Student: A phenylalanine on one of the target's helices lies among charged side chains at the binding site. The target is a DUF1476 domain-containing protein from Phycisphaerae, possibly just one domain of it.

Target: MSESGFERREEGFEAKFHAEGDQKFRLEMRRDKLFAQWVSGQLELSGEDAEAYAKTVIRADLQEPGDQDVIAKVQADLAAKGIEISAAELQEELDLCAEDAAAENG

Starting nanobody: QVQLQESGGGLVQPGGSLRLSCAASGSTIDLYSIGWYRQPPGKQREWVATIDVKGRTAYADSVKGRFAISRDNAKNTVYLQMNDLKPEDTAVYYCNAFDYDDNSWGQGTQVTVSS

Predicted structure:
């Protein structure tokens, strides 16, 4: 119960929403990194190859609102390696990455 | 490694306008979110505005409706248009670029709003 349960010092820092606005963008970047790392593992990539792949995932996410472009790209990449994972399963993993990113920041 | 350099600061009268630029080098900014922060005299640095990789924006309440952040990835530059400036906007303005690994700051540019 953050605001009704109390003790967030938010009245002393109304700018907490301002920090949260910036933090929201930072959390999305972290989610995308975690997802790209998971996909890199499925593709058996490591080191610089995994880092290069992560950039392609982030670039795919730029194309339009939502996650459909990134899901379609990742699905195609996996299928090229003979790995069949549905769009729904990929969306579930992306949502888990969002939860993990949020949990890392408390 | 992205390097950032702010410009466009200066002295302006209340009600005036300035446009700040944050020019990036060393890397393209297309995968970075860019924020503007400011540090008023004798105060802690405070967040002003952010524009993400998709062009979505957010603003501090104190500047909503007066400031507009924009990005031009082809010129590797982010802008802060500041309108209807007030004495309380006086500060050193910094730009900040972040991605999932990198968190880089510019050197700052002074904005002074004084009659």
């Amino acid at each position: 119960m953050s605001e009704s349960g109390f003790e967030r010092r938010e009245e002393g820092f109304e700018a907490k929403f301002h920090a949260e606005g910036d933090q929201k963008f930072r959390l999305e970047m972290r989610r995308d990194k975690l997802f790209a790392q998971w996909v890199s593992g499925q593709l058996e990539l490591s080191g610089e190859d995994a880092e290069a792949y992560a950039k392609t995932v982030i670039r795919a996410d730029l194309q339009e609102p939502g996650d459909q472009d990134v899901i379609a790209k990742v699905q195609a990449d996996l299928a090229a390696k003979g790995i069949e994972i549905s769009a729904a399963e990929l969306q579930e993993e992306l949502d888990l990455c969002a939860e993990d990113a949020a949990a890392e920041n408390g | 490694q992205v390097q950032l350099q702010e410009s466009g600061g200066g002295l302006v009268q209340p009600g005036g306008s300035l446009r700040l630029s944050c020019a990036a080098s060393g890397s393209t900014i297309d995968l970075y979110s860019i924020g503007w922060y400011r540090q008023p005299p004798g105060k802690q640095r405070e967040w002003v505005a952010t524009i993400d990789v998709k062009g979505r924006t957010a603003y501090a309440d104190s500047v909503k409706g007066r400031f507009a952040i924009s990005r031009d990835n082809a010129k590797n530059t982010v802008y802060l248009q500041m309108n209807d400036l007030k004495p309380e906007d006086t500060a050193v303005y910094y730009c900040n670029a972040f991605d999932y690994d990198d968190n880089s700051w510019g050197q700052g540019t002074q904005v002074t709003v004084s009659s």

How does the binder meet that ring?

Tutor: Its CDR2 and CDR3 loops both lean against it. That is target Phe25, with both chains numbered sequentially rather than by an antibody scheme. Every structure and effect here is a computer prediction, with nothing measured in a lab. Each step alters the binder and is compared with the working design, the best so far.

Student: The first step puts aspartate in place of Thr50, valine in place of Tyr59 and phenylalanine in place of Tyr100. Thr50 hydrogen-bonds to target Asp22 and touches Phe25, Tyr59 has no lasting contact, and Tyr100 rests against target Lys33 and Ile58. What happens?

Tutor: The variant ranks far worse, with no reliable placement on the target. Repulsion between the new Asp50 and target Asp22 is plausible, though the substitutions cannot be separated.

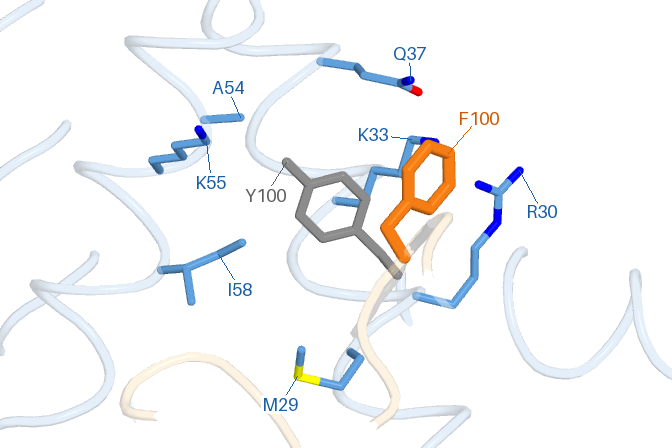
Phenylalanine in place of Tyr100, overlaid on the earlier pose near target Lys33 and Ile58, with the old side chain gray, the new one orange and target residues blue. In every panel, a dashed line is a polar contact in that particular model; the text counts only contacts that most of the models share.

Student: What about leucine in place of Phe98 and serine in place of Asp99, in CDR3? Phe98 lies against target Phe25 and Arg26, while Asp99 grazes Met29.

Tutor: The predicted effect is strongly negative, and the binding arrangement becomes uncertain. A flat ring suits aromatic and arginine neighbors, and leucine may cover them poorly.

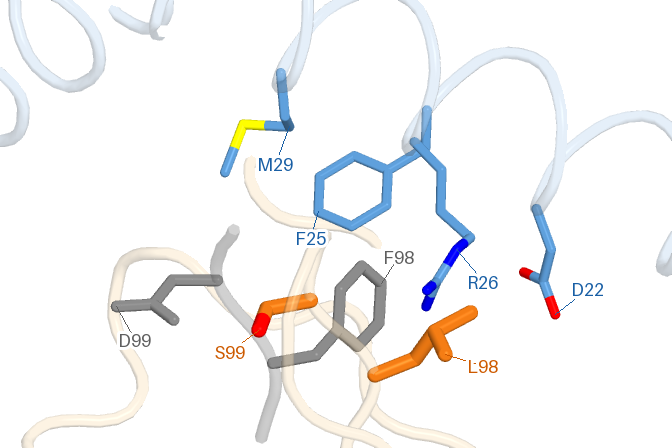
Leucine in place of Phe98 and serine in place of Asp99, near target Phe25, Arg26 and Met29.

Student: Suppose CDR2 takes tyrosine in place of Thr50 and phenylalanine in place of Asp52. Both old residues touch target Phe25, and Asp52 sits near the like-charged target Glu28.

Tutor: Predicted affinity is much lower. No trustworthy pose emerges, so I can only suspect that the rings crowd Phe25.

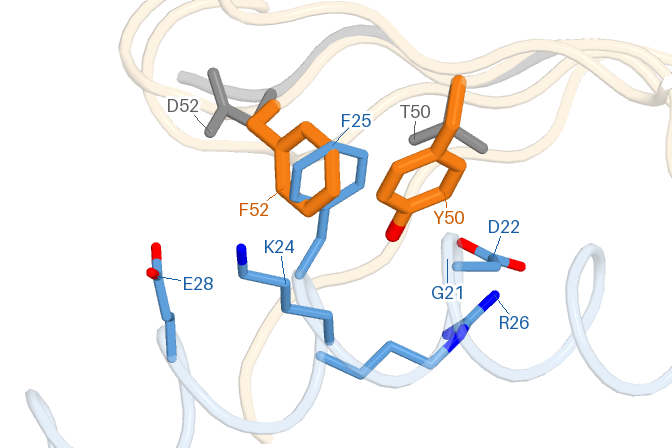
Tyrosine in place of Thr50 and phenylalanine in place of Asp52, overlaid on the earlier pose near target Asp22 and Phe25.

Student: Tyrosine in place of Thr50 comes again, with glycine in place of Lys54 and glutamine in place of Tyr100. Lys54 forms a salt bridge with target Asp61 and touches Leu62.

Tutor: This is computed to be very unfavorable, and the binder finds no definite position. Tyr50 is shared with the previous step, which makes it a suspect without isolating it.

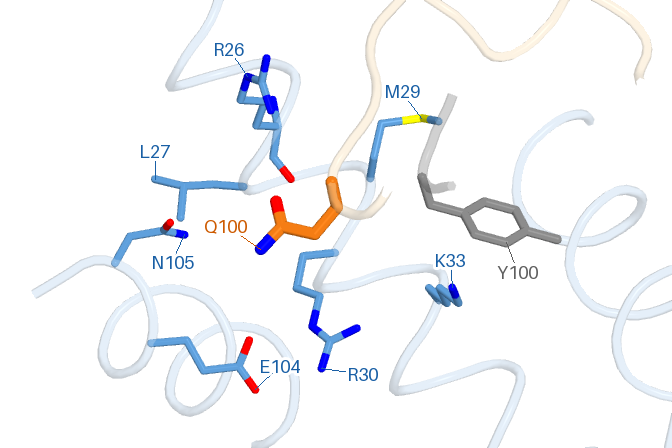
Glutamine in place of Tyr100, with target Met29, Arg30 and Lys33.

Student: And arginine in place of Lys54, serine in place of Thr57 and leucine in place of Phe98? Thr57 only brushes target Phe25.

Tutor: It ranks far worse, without a dependable pose. The first two substitutions are conservative, so losing the Phe98 ring seems the likelier cause.

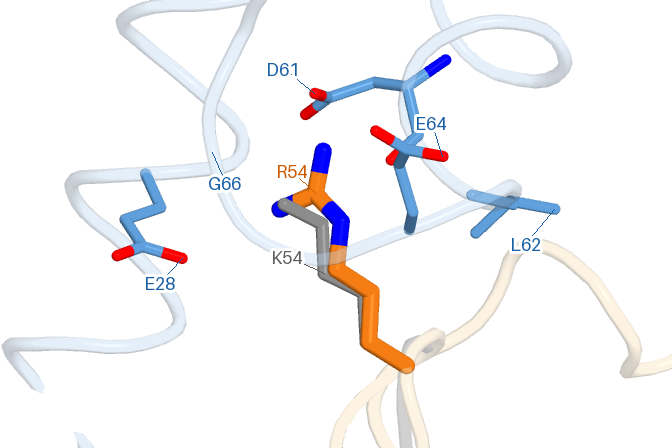
Arginine in place of Lys54, overlaid on the earlier pose near target Asp61 and Leu62.

Student: Next come leucine in place of Asp52, beside target Phe25, and glutamate in place of Asp101, which pairs with target Lys33.

Tutor: They are predicted to be very harmful. Leucine removes a like charge near target Glu28 and glutamate keeps its charge, but with the pose unresolved, contacts offer no explanation.

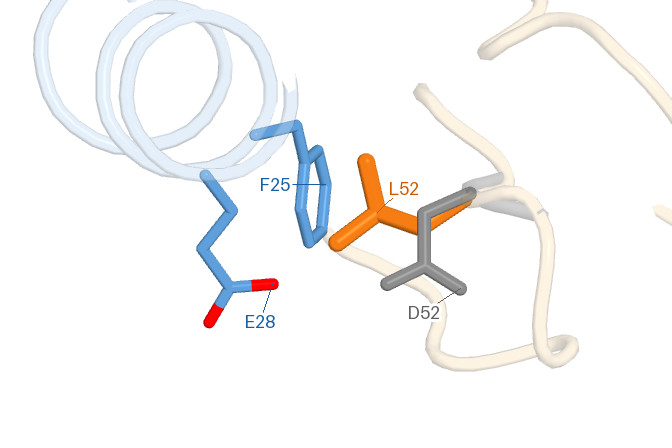
Leucine in place of Asp52, overlaid on the earlier pose near target Phe25 and Glu28.

Student: How about serine in place of Asp30, leucine in place of Lys54 and arginine in place of Ala58? Asp30, in CDR1, forms a salt bridge with target Arg59, and Ala58 nestles against target Phe25.

Tutor: The predicted effect is heavily negative, leaving no credible pose. Charge partners for target Arg59 and Asp61 are removed, and arginine may be too large beside Phe25.

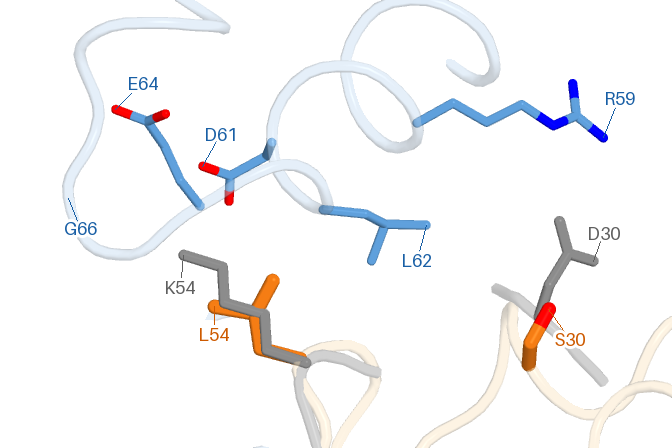
Leucine in place of Lys54 and serine in place of Asp30, overlaid on the earlier pose near target Arg59, Asp61 and Leu62.

Student: Consider methionine in place of Leu31 and glycine in place of Thr50. Leu31 lies along target Lys55, Ile58 and Arg59.

Tutor: Predicted affinity is lower, and the placement is again unclear. Glycine lacks threonine's hydroxyl and methyl, so it may leave a gap beside target Asp22 and Phe25.

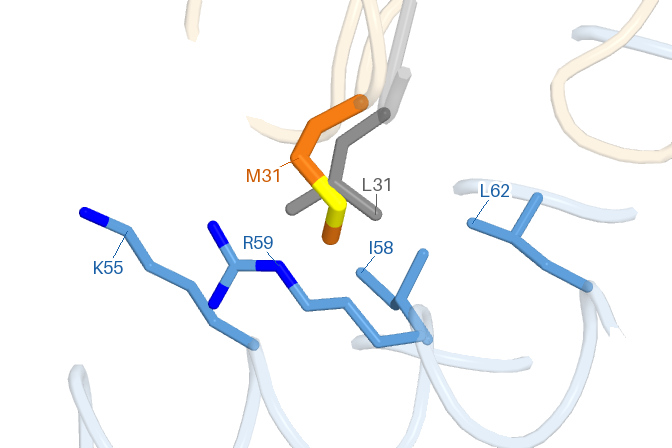
Methionine in place of Leu31, with target Lys55, Ile58 and Arg59.

Student: What if leucine in place of Phe98, against target Phe25 and Arg26, joins glutamate in place of Asp101, opposite Lys33?

Tutor: That pair ranks far worse and yields no convincing pose. Leu98 has now fared badly with different companions, strengthening the inference that the ring matters. The starting nanobody remains the working design.

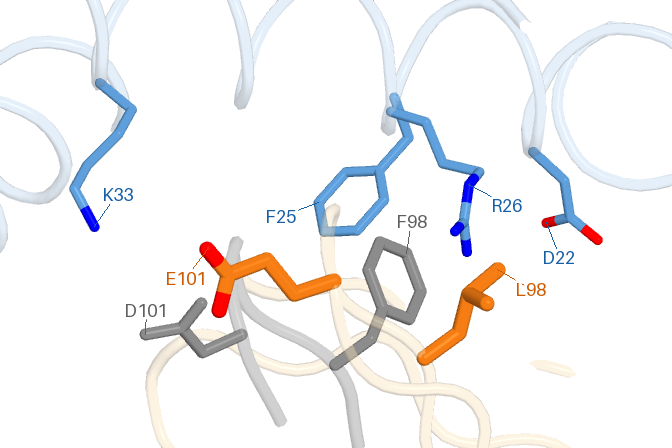
Leucine in place of Phe98 and glutamate in place of Asp101, near target Phe25, Arg26 and Lys33.

Student: Then take glycine in place of Val53, which touches target Leu62, and leucine in place of Asp99, which grazes target Met29.

Tutor: The predicted effect is positive, and this becomes the working design. Gly53 hardly reaches Leu62, but Leu99 settles against target Met29 and Ile58, and Tyr100 gains target Ala54. Removing a charge beside those nonpolar residues may help, though glycine could contribute too.

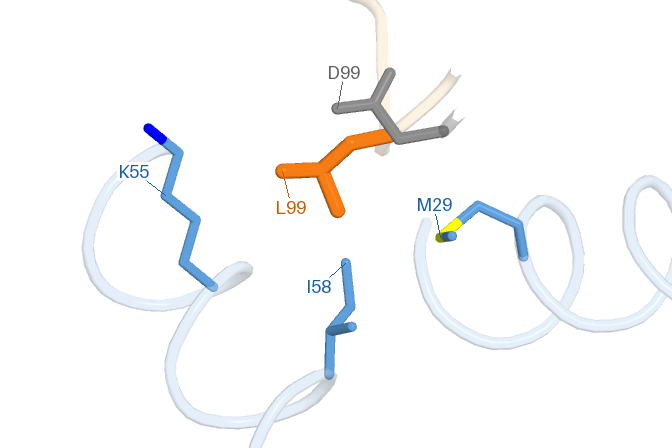
Leucine in place of Asp99, with target Met29 and Ile58.

Student: From there, what of asparagine in place of Lys54, tyrosine in place of Leu99 and asparagine in place of Tyr100? Lys54 now hydrogen-bonds to the backbone of target Asp61, and Tyr100 spans target Lys33, Glu51, Ala54 and Ile58.

Tutor: The set is computed to be unfavorable. Asn54 bonds to target Leu62's backbone and Tyr99 adds target Lys55, but Asn100 keeps only Lys33, with a hydrogen bond. Giving up Tyr100's broad coverage may outweigh the gains.

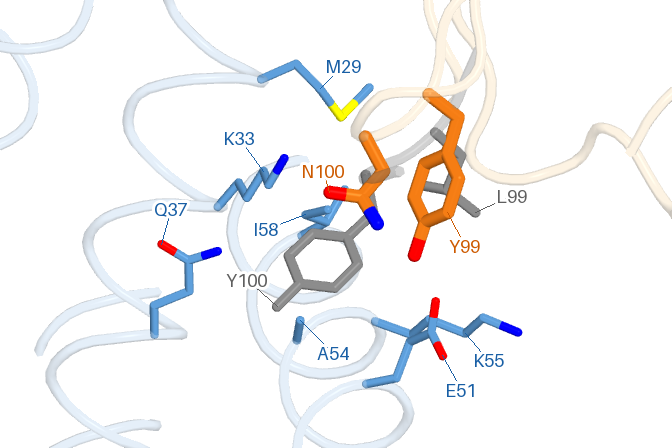
Asparagine in place of Tyr100 and tyrosine in place of Leu99, near target Met29, Lys33 and Ile58.

Student: Now tyrosine in place of Arg56, glutamate in place of Asp101 and leucine in place of Asn103. Arg56 touches target Phe25 and pairs with Glu28, Asp101 pairs with Lys33, and Asn103 skims Arg26.

Tutor: Predicted affinity is lower. Glu101 reaches both target Arg30 and Lys33, but Tyr56 cannot replace the salt bridge, and Leu103 makes no lasting contact. Binder Tyr37 and Asn96 also lose hydrogen bonds to Arg26. Those polar losses probably count.

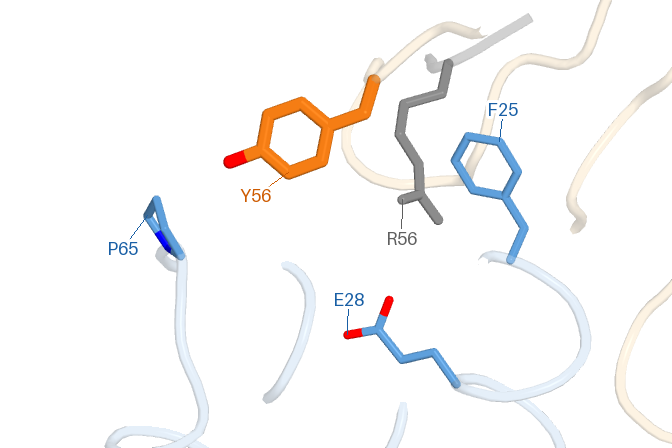
Tyrosine in place of Arg56, with target Phe25, Glu28 and Pro65.

Student: How do asparagine in place of Asp52, methionine in place of Thr57 and aspartate in place of Tyr100 fare? The first two sit by target Phe25, and Tyr100 covers the patch around target Ile58.

Tutor: They are predicted to be harmful. Asn52 stays on Phe25 without the like charge, while Met57 loses touch. Asp100 forms salt bridges with target Arg30 and Lys33, but Asp101 loses its own, and Tyr100's contact with Ile58 goes. The new charge seems a poor trade for the ring.

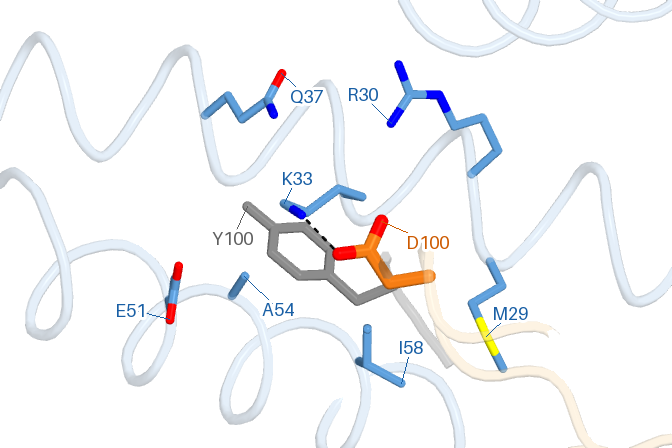
Aspartate in place of Tyr100, with target Arg30, Lys33 and Ile58.

Student: Suppose we have tyrosine in place of Leu31, aspartate in place of Asn96 and tryptophan in place of Tyr100. Leu31 touches target Lys55 and Arg59, and Asn96 hydrogen-bonds to target Arg26.

Tutor: This ranks worse. Yet Tyr31 hydrogen-bonds to Arg59, Asp96 forms a salt bridge with Arg26, and Trp100 reaches target Met29 while keeping Lys33 and Ile58. The contacts don't account for the result.

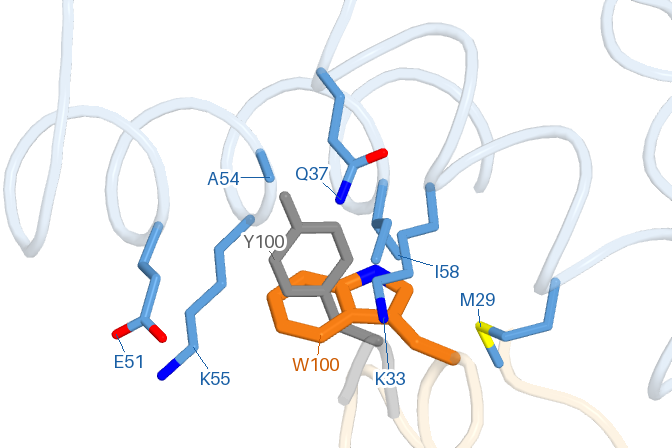
Tryptophan in place of Tyr100, with target Met29, Lys33 and Ile58.

Student: And tryptophan in place of Tyr100 alongside phenylalanine in place of Leu31 and tryptophan in place of Phe98, which touches target Phe25 and Arg26?

Tutor: The predicted effect is negative. Phe31 exchanges target Lys55 for Leu62, Trp100 sits much as before, and Trp98 keeps Arg26 but loses Phe25. Perhaps the larger ring fits that spot less well.

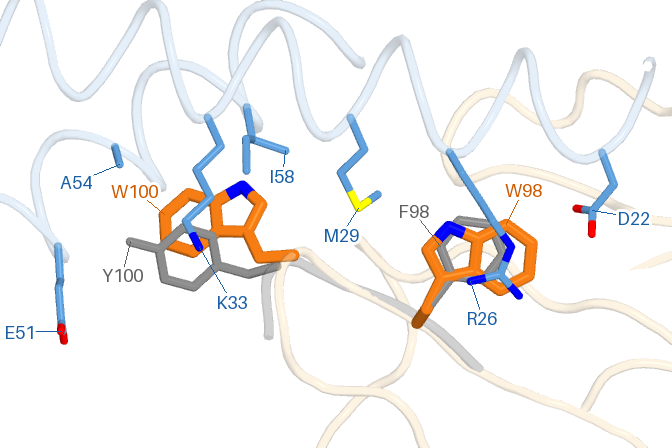
Tryptophan in place of both Tyr100 and Phe98, with the old binder overlaid on the new pose near target Arg26, Lys33 and Ile58.

Student: What about glycine in place of Lys54, asparagine in place of Leu99 and aspartate in place of Asn103? The old residues meet target Asp61 and Leu62, Met29 and Ile58, and, faintly, Arg26, respectively.

Tutor: Predicted affinity is higher, so all are carried forward. Gly54 and Asn99 make only glancing contacts, but Asp103 forms a salt bridge with Arg26. Tyr100 trades target Ala54 for Met29, and Asp52 no longer sits close to target Glu28. The improved charge pairing may be responsible, and Leu99's nonpolar contacts appear dispensable.

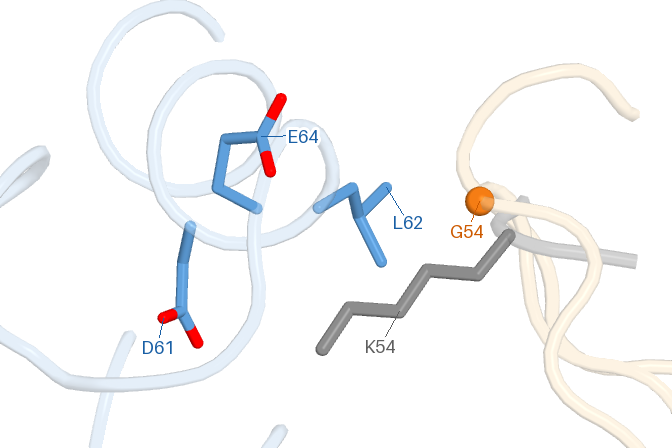
Glycine in place of Lys54, with target Asp61 and Leu62.

Student: Next are tryptophan in place of Asp52, tyrosine in place of Asn96 and aspartate in place of Asn99. Asp52 touches target Phe25 and Leu62, Asn96 bonds to Arg26, and Asn99 brushes Met29.

Tutor: The combination is computed to be highly unfavorable. The pose shifts: Trp52 meets target Gly21, Asp22 and Phe25, Tyr96 still bonds to Arg26, and Asp99 skims Phe25 and Arg26. Framework Tyr37 and Trp47 lose their hold on the target's Asp22 loop, suggesting that the added bulk displaces the binder.

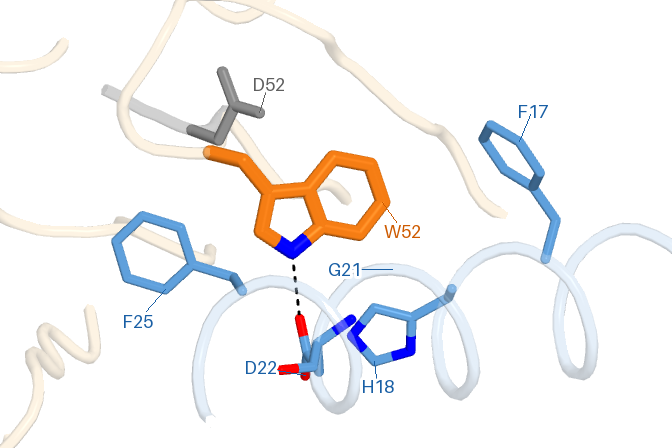
Tryptophan in place of Asp52, with the old binder overlaid on the new pose near target Gly21, Asp22 and Phe25.

Student: In CDR1, what comes of asparagine in place of Thr28, phenylalanine in place of Ile29 and alanine in place of Ser33? Only Ser33 touches the target, lightly, at Phe25 and Met29.

Tutor: They are predicted to be helpful and join the working design. Asn28 lies against target Lys55 and hydrogen-bonds to Arg59, Phe29 makes no lasting contact, and Ala33 grazes Met29. Leu31 regains target Ile58, and Phe98 adds Met29. The new bond or a better-seated loop could explain it.

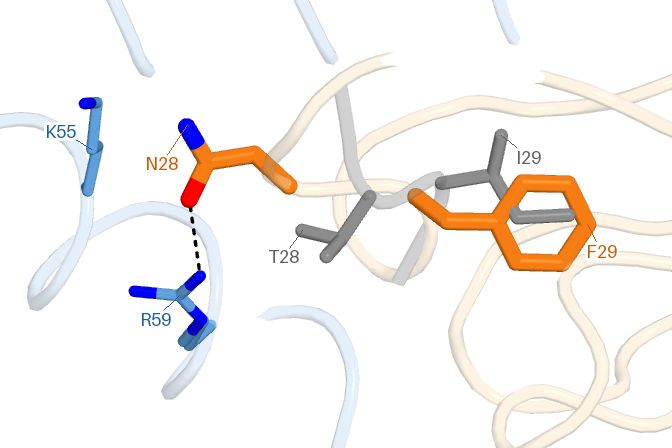
Asparagine in place of Thr28 and phenylalanine in place of Ile29, near target Lys55 and Arg59.

Student: Which design is best overall?

Tutor: That last one, carrying Asn28, Phe29, Ala33, Gly53, Gly54, Asn99 and Asp103. It ranks far better than the start, though confidence in its predicted interface is only moderate.

Final nanobody: QVQLQESGGGLVQPGGSLRLSCAASGSNFDLYAIGWYRQPPGKQREWVATIDGGGRTAYADSVKGRFAISRDNAKNTVYLQMNDLKPEDTAVYYCNAFNYDDDSWGQGTQVTVSS

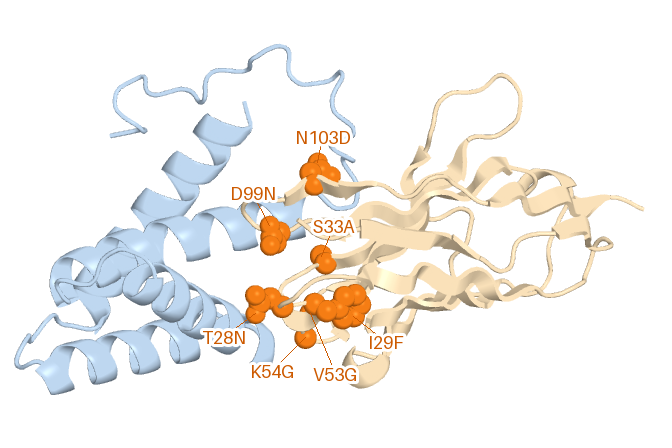
The final complex, with the target pale blue, the binder pale orange and side chains that differ from the start as orange spheres.

Student: So what does this target want from a binder?

Tutor: The predictions favor surrounding target Phe25 with binder Phe98 and the compact Thr50, Asp52 and Ala58, while Leu31 and Tyr100 cover target Ile58. They also favor complementary partners for the target's charges: Asp103 and Asn96 for Arg26, Asp30 and Asn28 for Arg59, Arg56 for Glu28, and framework Tyr37 for Asp22, with Trp47 alongside. Binder positions 53 and 54 tolerate glycine, and 99 accepts leucine or asparagine.

Since substitutions always come in groups, the cautions are inferences. The predictions argue against bulk at binder positions 50, 52 and 58, an acid at 50 facing target Asp22, and replacing Phe98 or Tyr100, even when the replacement offers new salt bridges.